Designing a minibinder against a DUF4286 family protein from Spirosoma

The target sequence: MILYNTTYTFDSASQHEWLYWIRSEHIPAVMNTGLPLNHRLLRLVSDVGQQGVVVSFQLDFANMADYQLFSDTYTDVLHDRMQFRFAGKLASFSTVLEEI

The starting binder, 78 residues long: MKVRIIVKKERAKVLIRASESELKEAERIGAALYMEFPGGALEIGPGRIKFSFDARLEKEVKRFLKENGVKEIEIIRQ

Here is the predicted structure of the unmutated complex.
């Protein structure tokens, strides 16, 4: 199983708007691709010296091929929509993990 | 290592394709971009680094990449 993790960092002032948007727009768009098996949305509860809010958005894929198809086909479009909506207010860092 | 900057109207993206022997260097450059240019989006994937940023920063990012050892950069405008 492959885990695609994206960590988002944004001002706490943006939290309500971002959470509404990700739940109403982004998550449906991601899941409608039919490629992720499931998703999780997690907030960092500890302060490790960051300013603002840190959220982990996680997608599970059955295998690397499904992740690569998702990444090649959809991630640029989905990322551009989020960046257009929240330009300058949001940083993200994405990694790919394999279950061992 | 192949480095491209893909420039759109409002956004631009650094795409780094790296062989297995080049992966550590590609990841270092990606991390350096992320730290230098706030508000960007970094993805570290298999053999590939992507860094999305505001297109107004194109010249600054190109200069930064050259300062960090990238010799050839292909610019693709869309």
């Amino acid at each position: 199983m492959i885990l695609y993790n994206t960590t988002y960092t944004f001002d706490s002032a943006s939290q309500h708007e971002w959470l509404y948007w990700i739940r109403s727009e982004h998550i449906p768009a991601v899941m409608n691709t039919g490629l992720p098996l499931n998703h999780r949305l997690l907030r960092l509860v500890s302060d490790v010296g960051q300013q603002g809010v840190v959220v982990s958005f996680q997608l599970d894929f059955a295998n690397m091929a499904d992740y690569q198809l998702f990444s090649d086909t959809y991630t640029d479009v989905l990322h551009d929509r989020m960046q257009f909506r929240f330009a300058g207010k949001l940083a993200s860092f994405s990694t790919v993990l394999e279950e061992i | 290592m192949k480095v491209r900057i893909i420039v759109k109207k409002e956004r631009a993206k650094v795409l780094i394709r790296a062989s297995e022997s080049e992966l550590k260097e590609a990841e270092r450059i990606g991390a350096a971009l992320y730290m230098e240019f706030p508000g960007g989006a970094l993805e570290i994937g298999p053999g590939r680094i992507k860094f999305s940023f505001d297109a107004r920063l194109e010249k600054e990012v190109k200069r930064f990449l050259k300062e960090n050892g990238v010799k050839e950069i292909e610019i693709i405008r869309q």

The site on the target combines a strand, A91 to V96, with a helical surface that includes M64, Y67, S71, D72, T75, D76, H79, D80, Q83 and F84. The target's G88 to L90 loop links the two, and its Y4 contributes from another strand. The binder's third strand pairs with the target's strand through backbone hydrogen bonds to S92 and S94, while its second and fourth strands offer side chains to the helical surface. All structures and binding effects here are computed rather than measured, and they may be mistaken.

1. Problem: With S52W, would the binder hold the target more firmly? Solution: Yes, a firmer hold is predicted. Serine, on the binder's fourth strand, has no lasting contact with the target. Tryptophan reaches far enough to hydrogen-bond to target D76 and rest against H79, so the gain probably comes from having a donor and a broad ring in one side chain. This candidate becomes the running best.

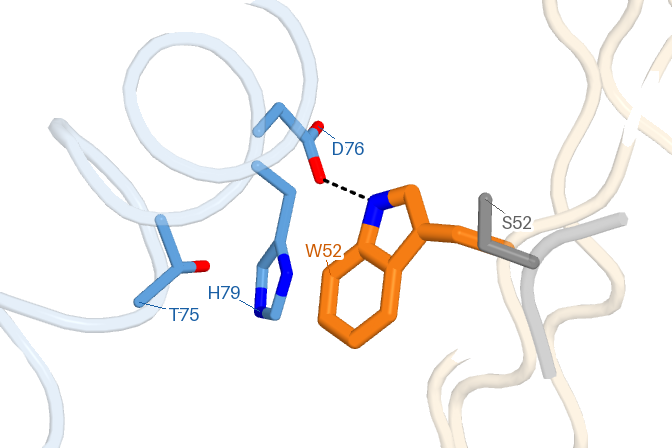
S52W beside target T75, D76 and H79, with the old side chain in gray, the new one in orange and target residues in blue. Only one of the repeated predictions is pictured each time, with dashes for its possible hydrogen bonds; the discussion ignores those that don't recur across predictions.

2. Problem: Determine whether binding rises after E43Q. Solution: No, predicted binding falls sharply. Glutamate, on the binder's third strand, hydrogen-bonds to target Y4, Y67 and S71 and lies against Y4 and S94. Glutamine still bonds to the tyrosines but loses the S71 bond and the packing against Y4, while binder R48, K50 and W52 also lose hydrogen bonds. This cluster of hydroxyl groups seems to prefer a charged acceptor to a neutral amide.

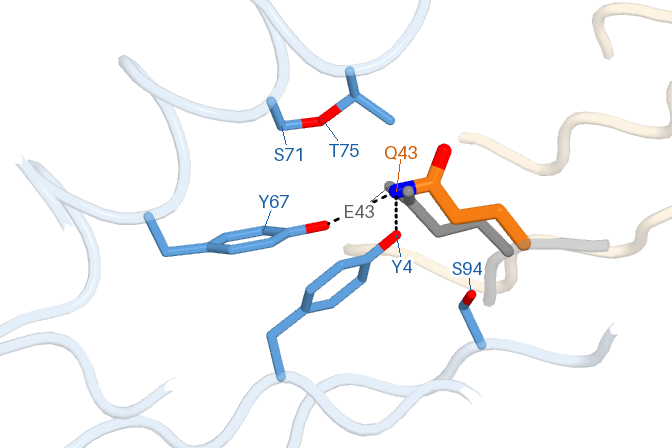
E43Q among target Y4, Y67, S71, T75 and S94.

3. Problem: Does binding survive Y34D+R48Y intact? Solution: No, it is predicted to weaken. Binder Y34, on the first helix, covers target A91, S92 and F93, which aspartate fails to engage. Replacing binder R48 trades a salt bridge with target D72 and a hydrogen bond to S71 for a bond to Y67. Lost packing and lost charge pairing are both plausible causes, and this candidate cannot separate them.

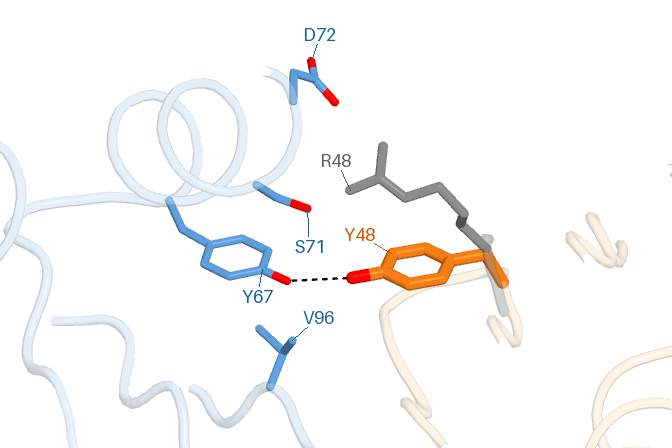
R48Y with target Y67, S71, D72 and V96.

4. Problem: Would E43A give the binder a firmer grip? Solution: No, the modelled grip is looser. Alanine only grazes target S94, and its methyl group cannot replace the glutamate's hydrogen bonds to Y4, Y67 and S71. Leaving those hydroxyls without their partner is the likely cost.

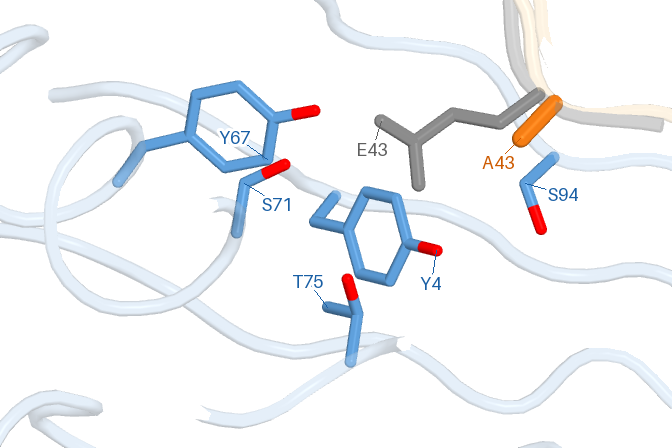
E43A with target Y4, Y67, S71, T75 and S94.

5. Problem: Determine whether A41H raises binding. Solution: No, computed binding falls. Alanine, on the binder's third strand, only brushes target H79 and S92. Histidine presses against both and against F93, and hydrogen-bonds to S92 and S94, while binder K50 loses its bond to target T75. The added contacts do not explain the decline, though a bulky ring may crowd this spot.

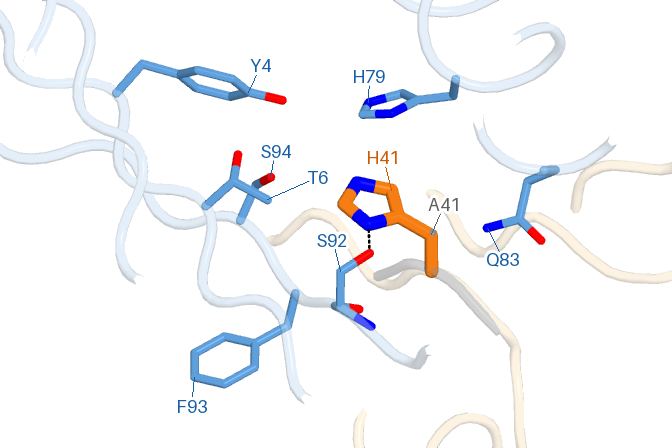
A41H near target H79, S92, F93 and S94.

6. Problem: Does binding come through E43V intact? Solution: No, it weakens in the prediction. Valine keeps contact with target S94 but offers nothing to the hydroxyls of Y4, Y67 and S71. Binder R48 and K50 also lose their hydrogen bonds to target S71 and T75, respectively. Nonpolar packing appears unable to stand in for the carboxylate.

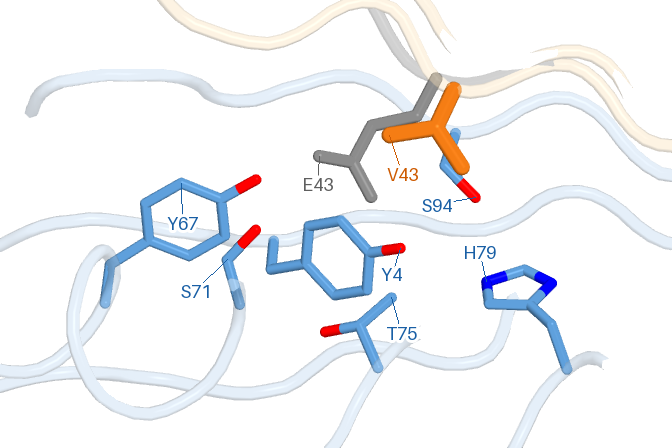
E43V facing target Y4, Y67, S71 and S94.

7. Problem: Would the binder hold on more tightly with Y34H? Solution: No, the predicted hold is about as firm as before. Histidine exchanges the tyrosine's packing over target A91, S92 and F93 for a hydrogen bond to the S92 backbone. Either the exchange is even or this position contributes little. The running best keeps Y34.

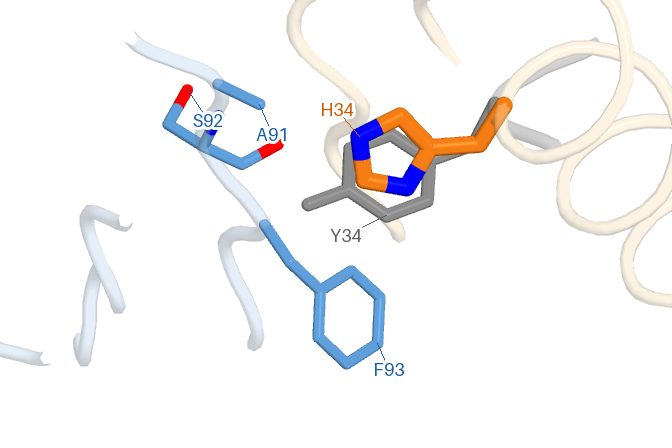
Y34H beside target A91, S92 and F93.

8. Problem: Determine whether binding rises after P46T+K50H. Solution: No, it is expected to fall. Proline, in a binder loop, sits against target M64, whereas threonine only skims M64 and Q68. Binder K50 hydrogen-bonds to target S71 and T75, and the shorter histidine finds no stable partner. Either loss could be responsible, and a salt bridge gained between binder K8 and target D80 evidently does not compensate.

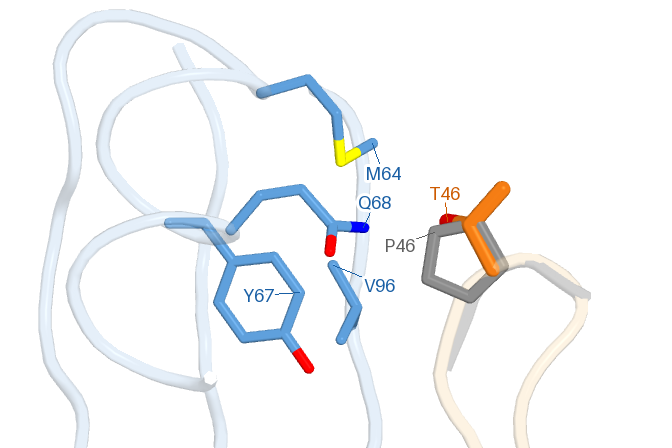
P46T with target M64, Y67, Q68 and V96.

9. Problem: Does binding survive G39Y intact? Solution: Yes, and it is predicted to improve. Glycine, in a binder loop, makes only glancing contact with target Q83, L90 and A91. Tyrosine lies along the target loop at G88, K89 and L90, and binder K13 gains packing against target D76. The ring probably helps by covering surface that glycine leaves open. G39Y joins S52W in the running best.

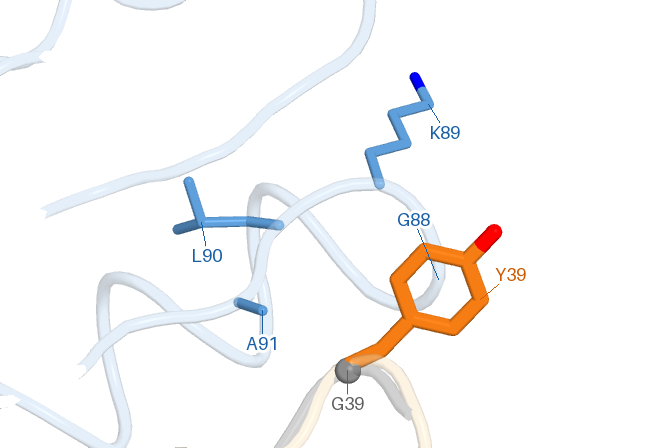
G39Y alongside target G88, K89, L90 and A91.

10. Problem: With R48G+W52I, would the target be held more firmly? Solution: No, less firmly, according to the prediction. Glycine removes the arginine's salt bridge with target D72 and its hydrogen bond to S71. Isoleucine still meets target H79 but has no donor for D76. Both substitutions strip polar links to the acidic helical surface, and their separate costs are unknown.

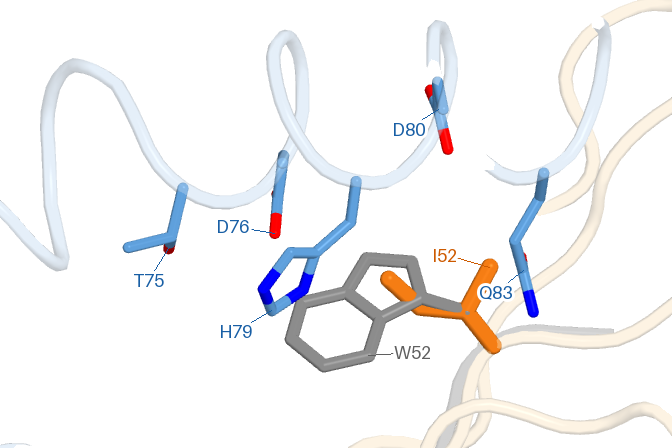
W52I with target T75, D76, H79, D80 and Q83.

11. Problem: Determine whether G40A+I44V increases binding. Solution: No, computed binding stays flat. Binder position 40 keeps its backbone hydrogen bond with target S92, and position 44 keeps both its backbone bond with S94 and its packing against F93. Strand pairing uses main-chain atoms, which may be why these modest changes are tolerated. Neither is carried forward.

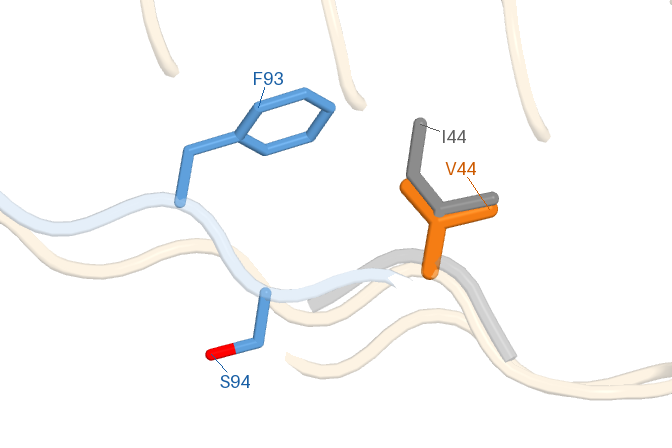
I44V next to target F93 and S94.

12. Problem: Does binding remain intact after L57N? Solution: Yes, it is predicted to be essentially unchanged. Neither leucine nor asparagine makes a persistent target contact from this binder loop, so the change in polarity presumably has little to act on. The running best stays as it is.

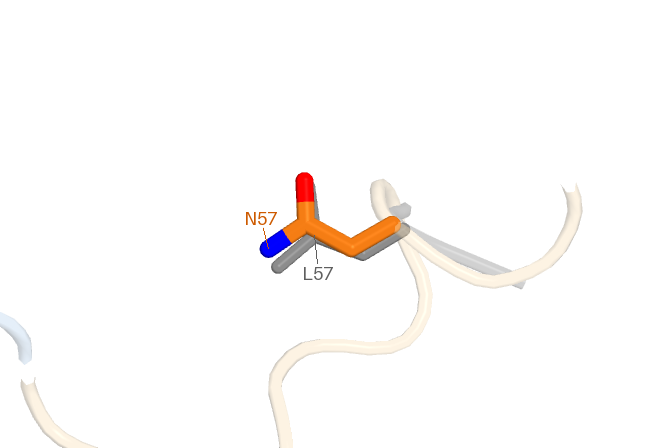
L57N, with no target residue close enough to be drawn.

13. Problem: Would Y34L tighten the binder's hold? Solution: No, the modelled hold is about the same. Leucine makes only light contact with target S92 and F93, where tyrosine spreads across A91 to F93, and binder K50 loses its bond to target T75. Together with Y34H, this suggests that close packing from position 34 is dispensable. The substitution is not kept.

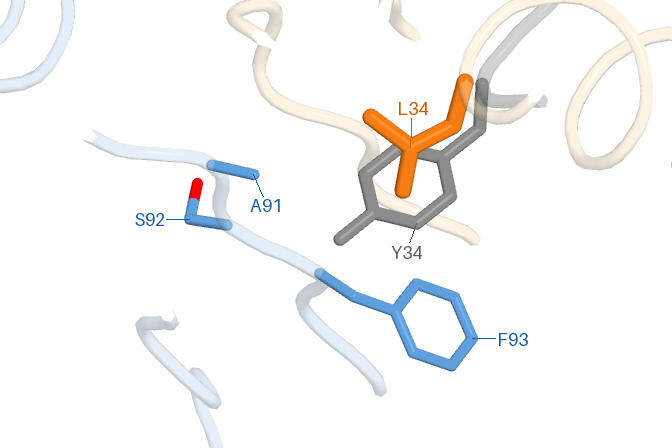
Y34L with target A91, S92 and F93.

14. Problem: Determine whether binding rises after L42H+W52N. Solution: No, predicted binding falls steeply. Histidine, on the binder's third strand, keeps the leucine's backbone bonds with target S92 and S94 and still meets F93, but it sets a polar ring against that nonpolar side chain. Asparagine preserves the bond to target D76 and gives up the packing against H79. Binder R11 and Y34 lose packing too. Poorer nonpolar contact at either substituted position could contribute.

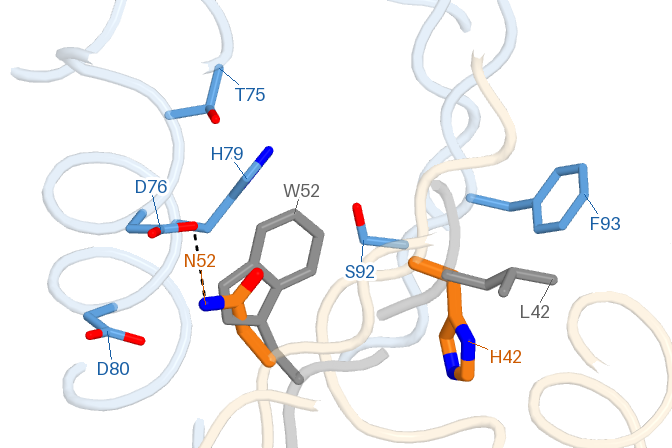
L42H+W52N with target D76, H79, S92 and F93.

15. Problem: Does binding survive R11L+A41L intact? Solution: No, it is computed to weaken. On the binder's second strand, L11 rests against target D80, Q83 and F84 but cannot form the arginine's salt bridge with D80. Binder L41 presses on target H79, Q83, A91 and S92, where alanine has little contact. The lost charge pair may matter, as may crowding of the kind suspected for A41H.

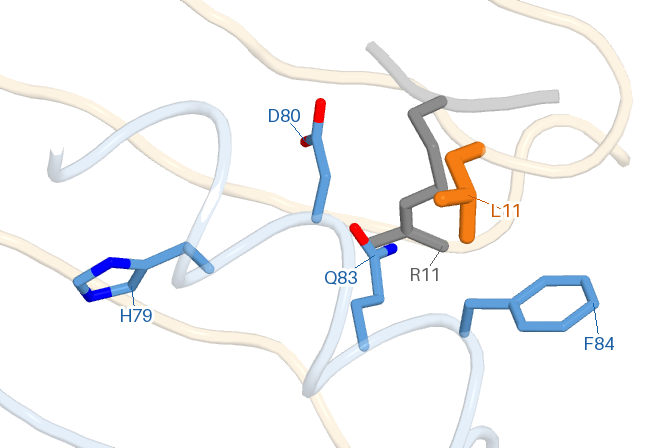
R11L near target H79, D80, Q83 and F84.

16. Problem: With Y34F+W52Y, would the binder hold the target more firmly? Solution: Yes, the predicted hold is firmer. Phenylalanine retains the packing over target A91, S92 and F93. Binder Y52 keeps the hydrogen bond to target D76 and the contact with H79, and now also lies against D76. Nearby, binder A41 gains packing against target Q83, and binder E43 gains a bond to target H79. The contacts hint at a closer fit around position 52, but neither substitution is tested alone. Both enter the running best.

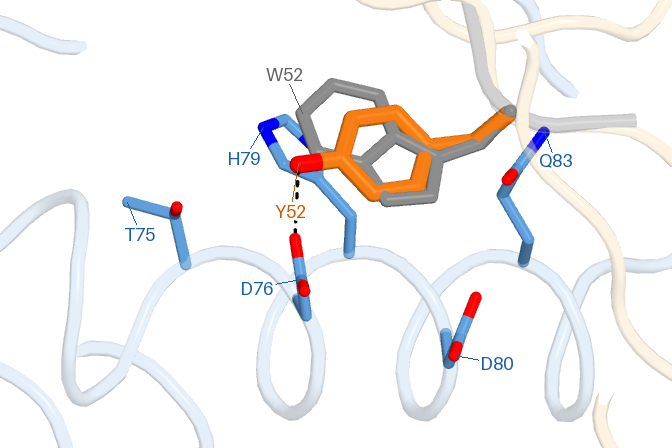
W52Y beside target T75, D76, H79, D80 and Q83.

17. Problem: Determine whether L42H+I44T strengthens binding. Solution: No, modelled binding drops by a wide margin. The backbone bonds with target S92 and S94 persist, and histidine still meets target F93, but binder T44 and F34 no longer pack against that ring. Strand pairing seems insufficient when the side chains around F93 turn polar. L42H now appears in two steep declines, although never on its own.

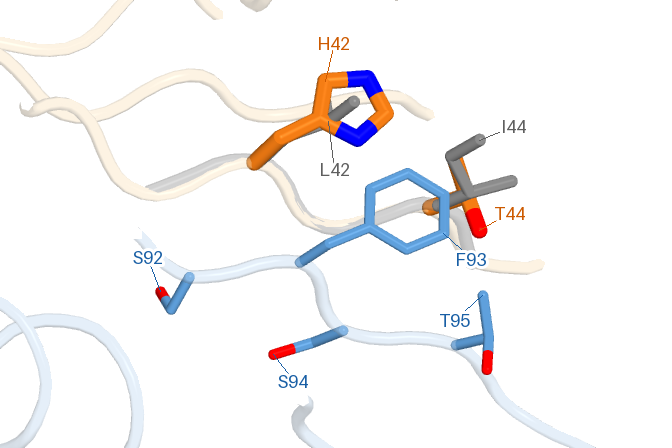
L42H+I44T along target S92, F93, S94 and T95.

18. Problem: Does binding come through F34M intact? Solution: Yes, predicted binding holds steady. Methionine merely brushes target A91 and S92 and gives up the ring's contact with F93. Once again, binder position 34 appears able to shed packing at little cost. The running best retains F34.

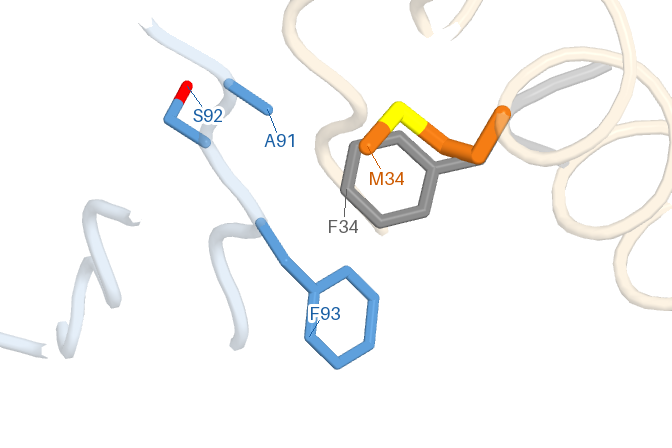
F34M near target A91, S92 and F93.

19. Problem: Would Y39I+I44M give a firmer hold? Solution: No, a far weaker one is predicted. Isoleucine still touches target G88 but loses the packing against K89 and the backbone hydrogen bond to Q83. Methionine at binder position 44 keeps the contacts with target F93 and S94, while binder E43 loses its bond to target Y4 and gains one to S71. Reduced coverage of the target loop is a plausible cause, but the longer, more flexible methionine may share responsibility.

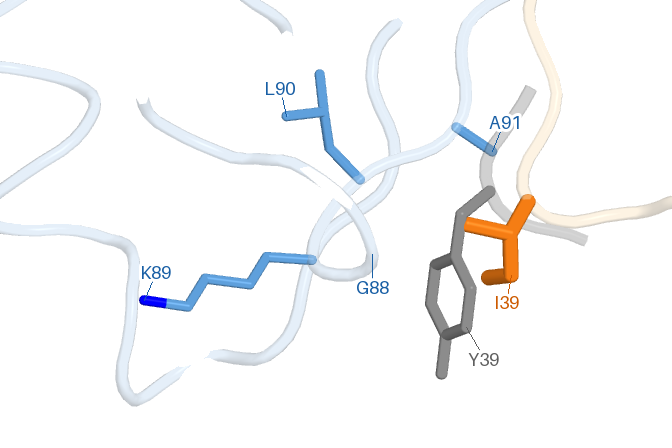
Y39I with target G88, K89, L90 and A91.

The best design overall is candidate 16, which carries Y34F+G39Y+S52Y relative to the starting binder and is predicted to bind far better than it.

Its sequence: MKVRIIVKKERAKVLIRASESELKEAERIGAALFMEFPYGALEIGPGRIKFYFDARLEKEVKRFLKENGVKEIEIIRQ

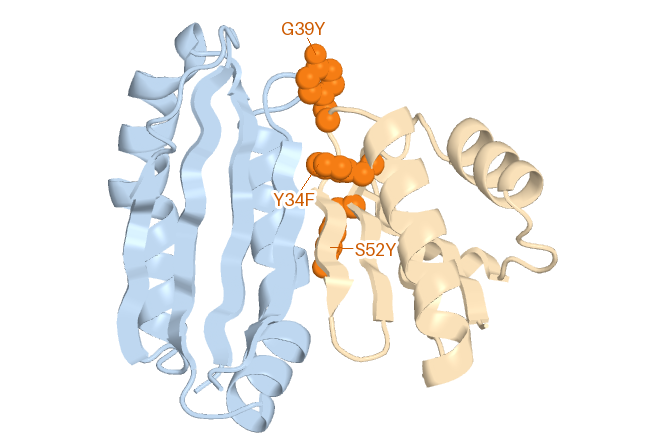
The final complex, with the target in pale blue, the binder in pale orange and the side chains that differ from the start as orange spheres.

What, then, does this target want from a binder? The predictions favor a strand that pairs with target S92 and S94 through the backbone of binder positions 40, 42 and 44, with nonpolar side chains at 42 and 44 against target F93. Between them they favor binder E43, whose carboxylate meets target Y4, Y67 and H79 in the final design. Glutamine, alanine and valine all fare worse there. Binder position 41 seems best left small, since neither candidate with a larger side chain profits from its extra contacts.

Around that strand, the predictions favor tyrosine at binder position 39, against the target loop at G88 and K89, and an aromatic hydrogen-bond donor, tyrosine or tryptophan, at binder position 52 to engage target D76 and H79 together. Binder R11, K13, R48 and K50 supply positive charge opposite target D72, D76 and D80, although none is tested in isolation. Binder position 34 accepts a range of sizeable side chains, and position 57 makes no lasting target contact. The changes to avoid, on these predictions, are removing the carboxylate at 43 and adding bulk at 41 and, less certainly because the evidence comes from paired substitutions, placing polar side chains against target F93 or taking basic ones away from the acidic helical surface.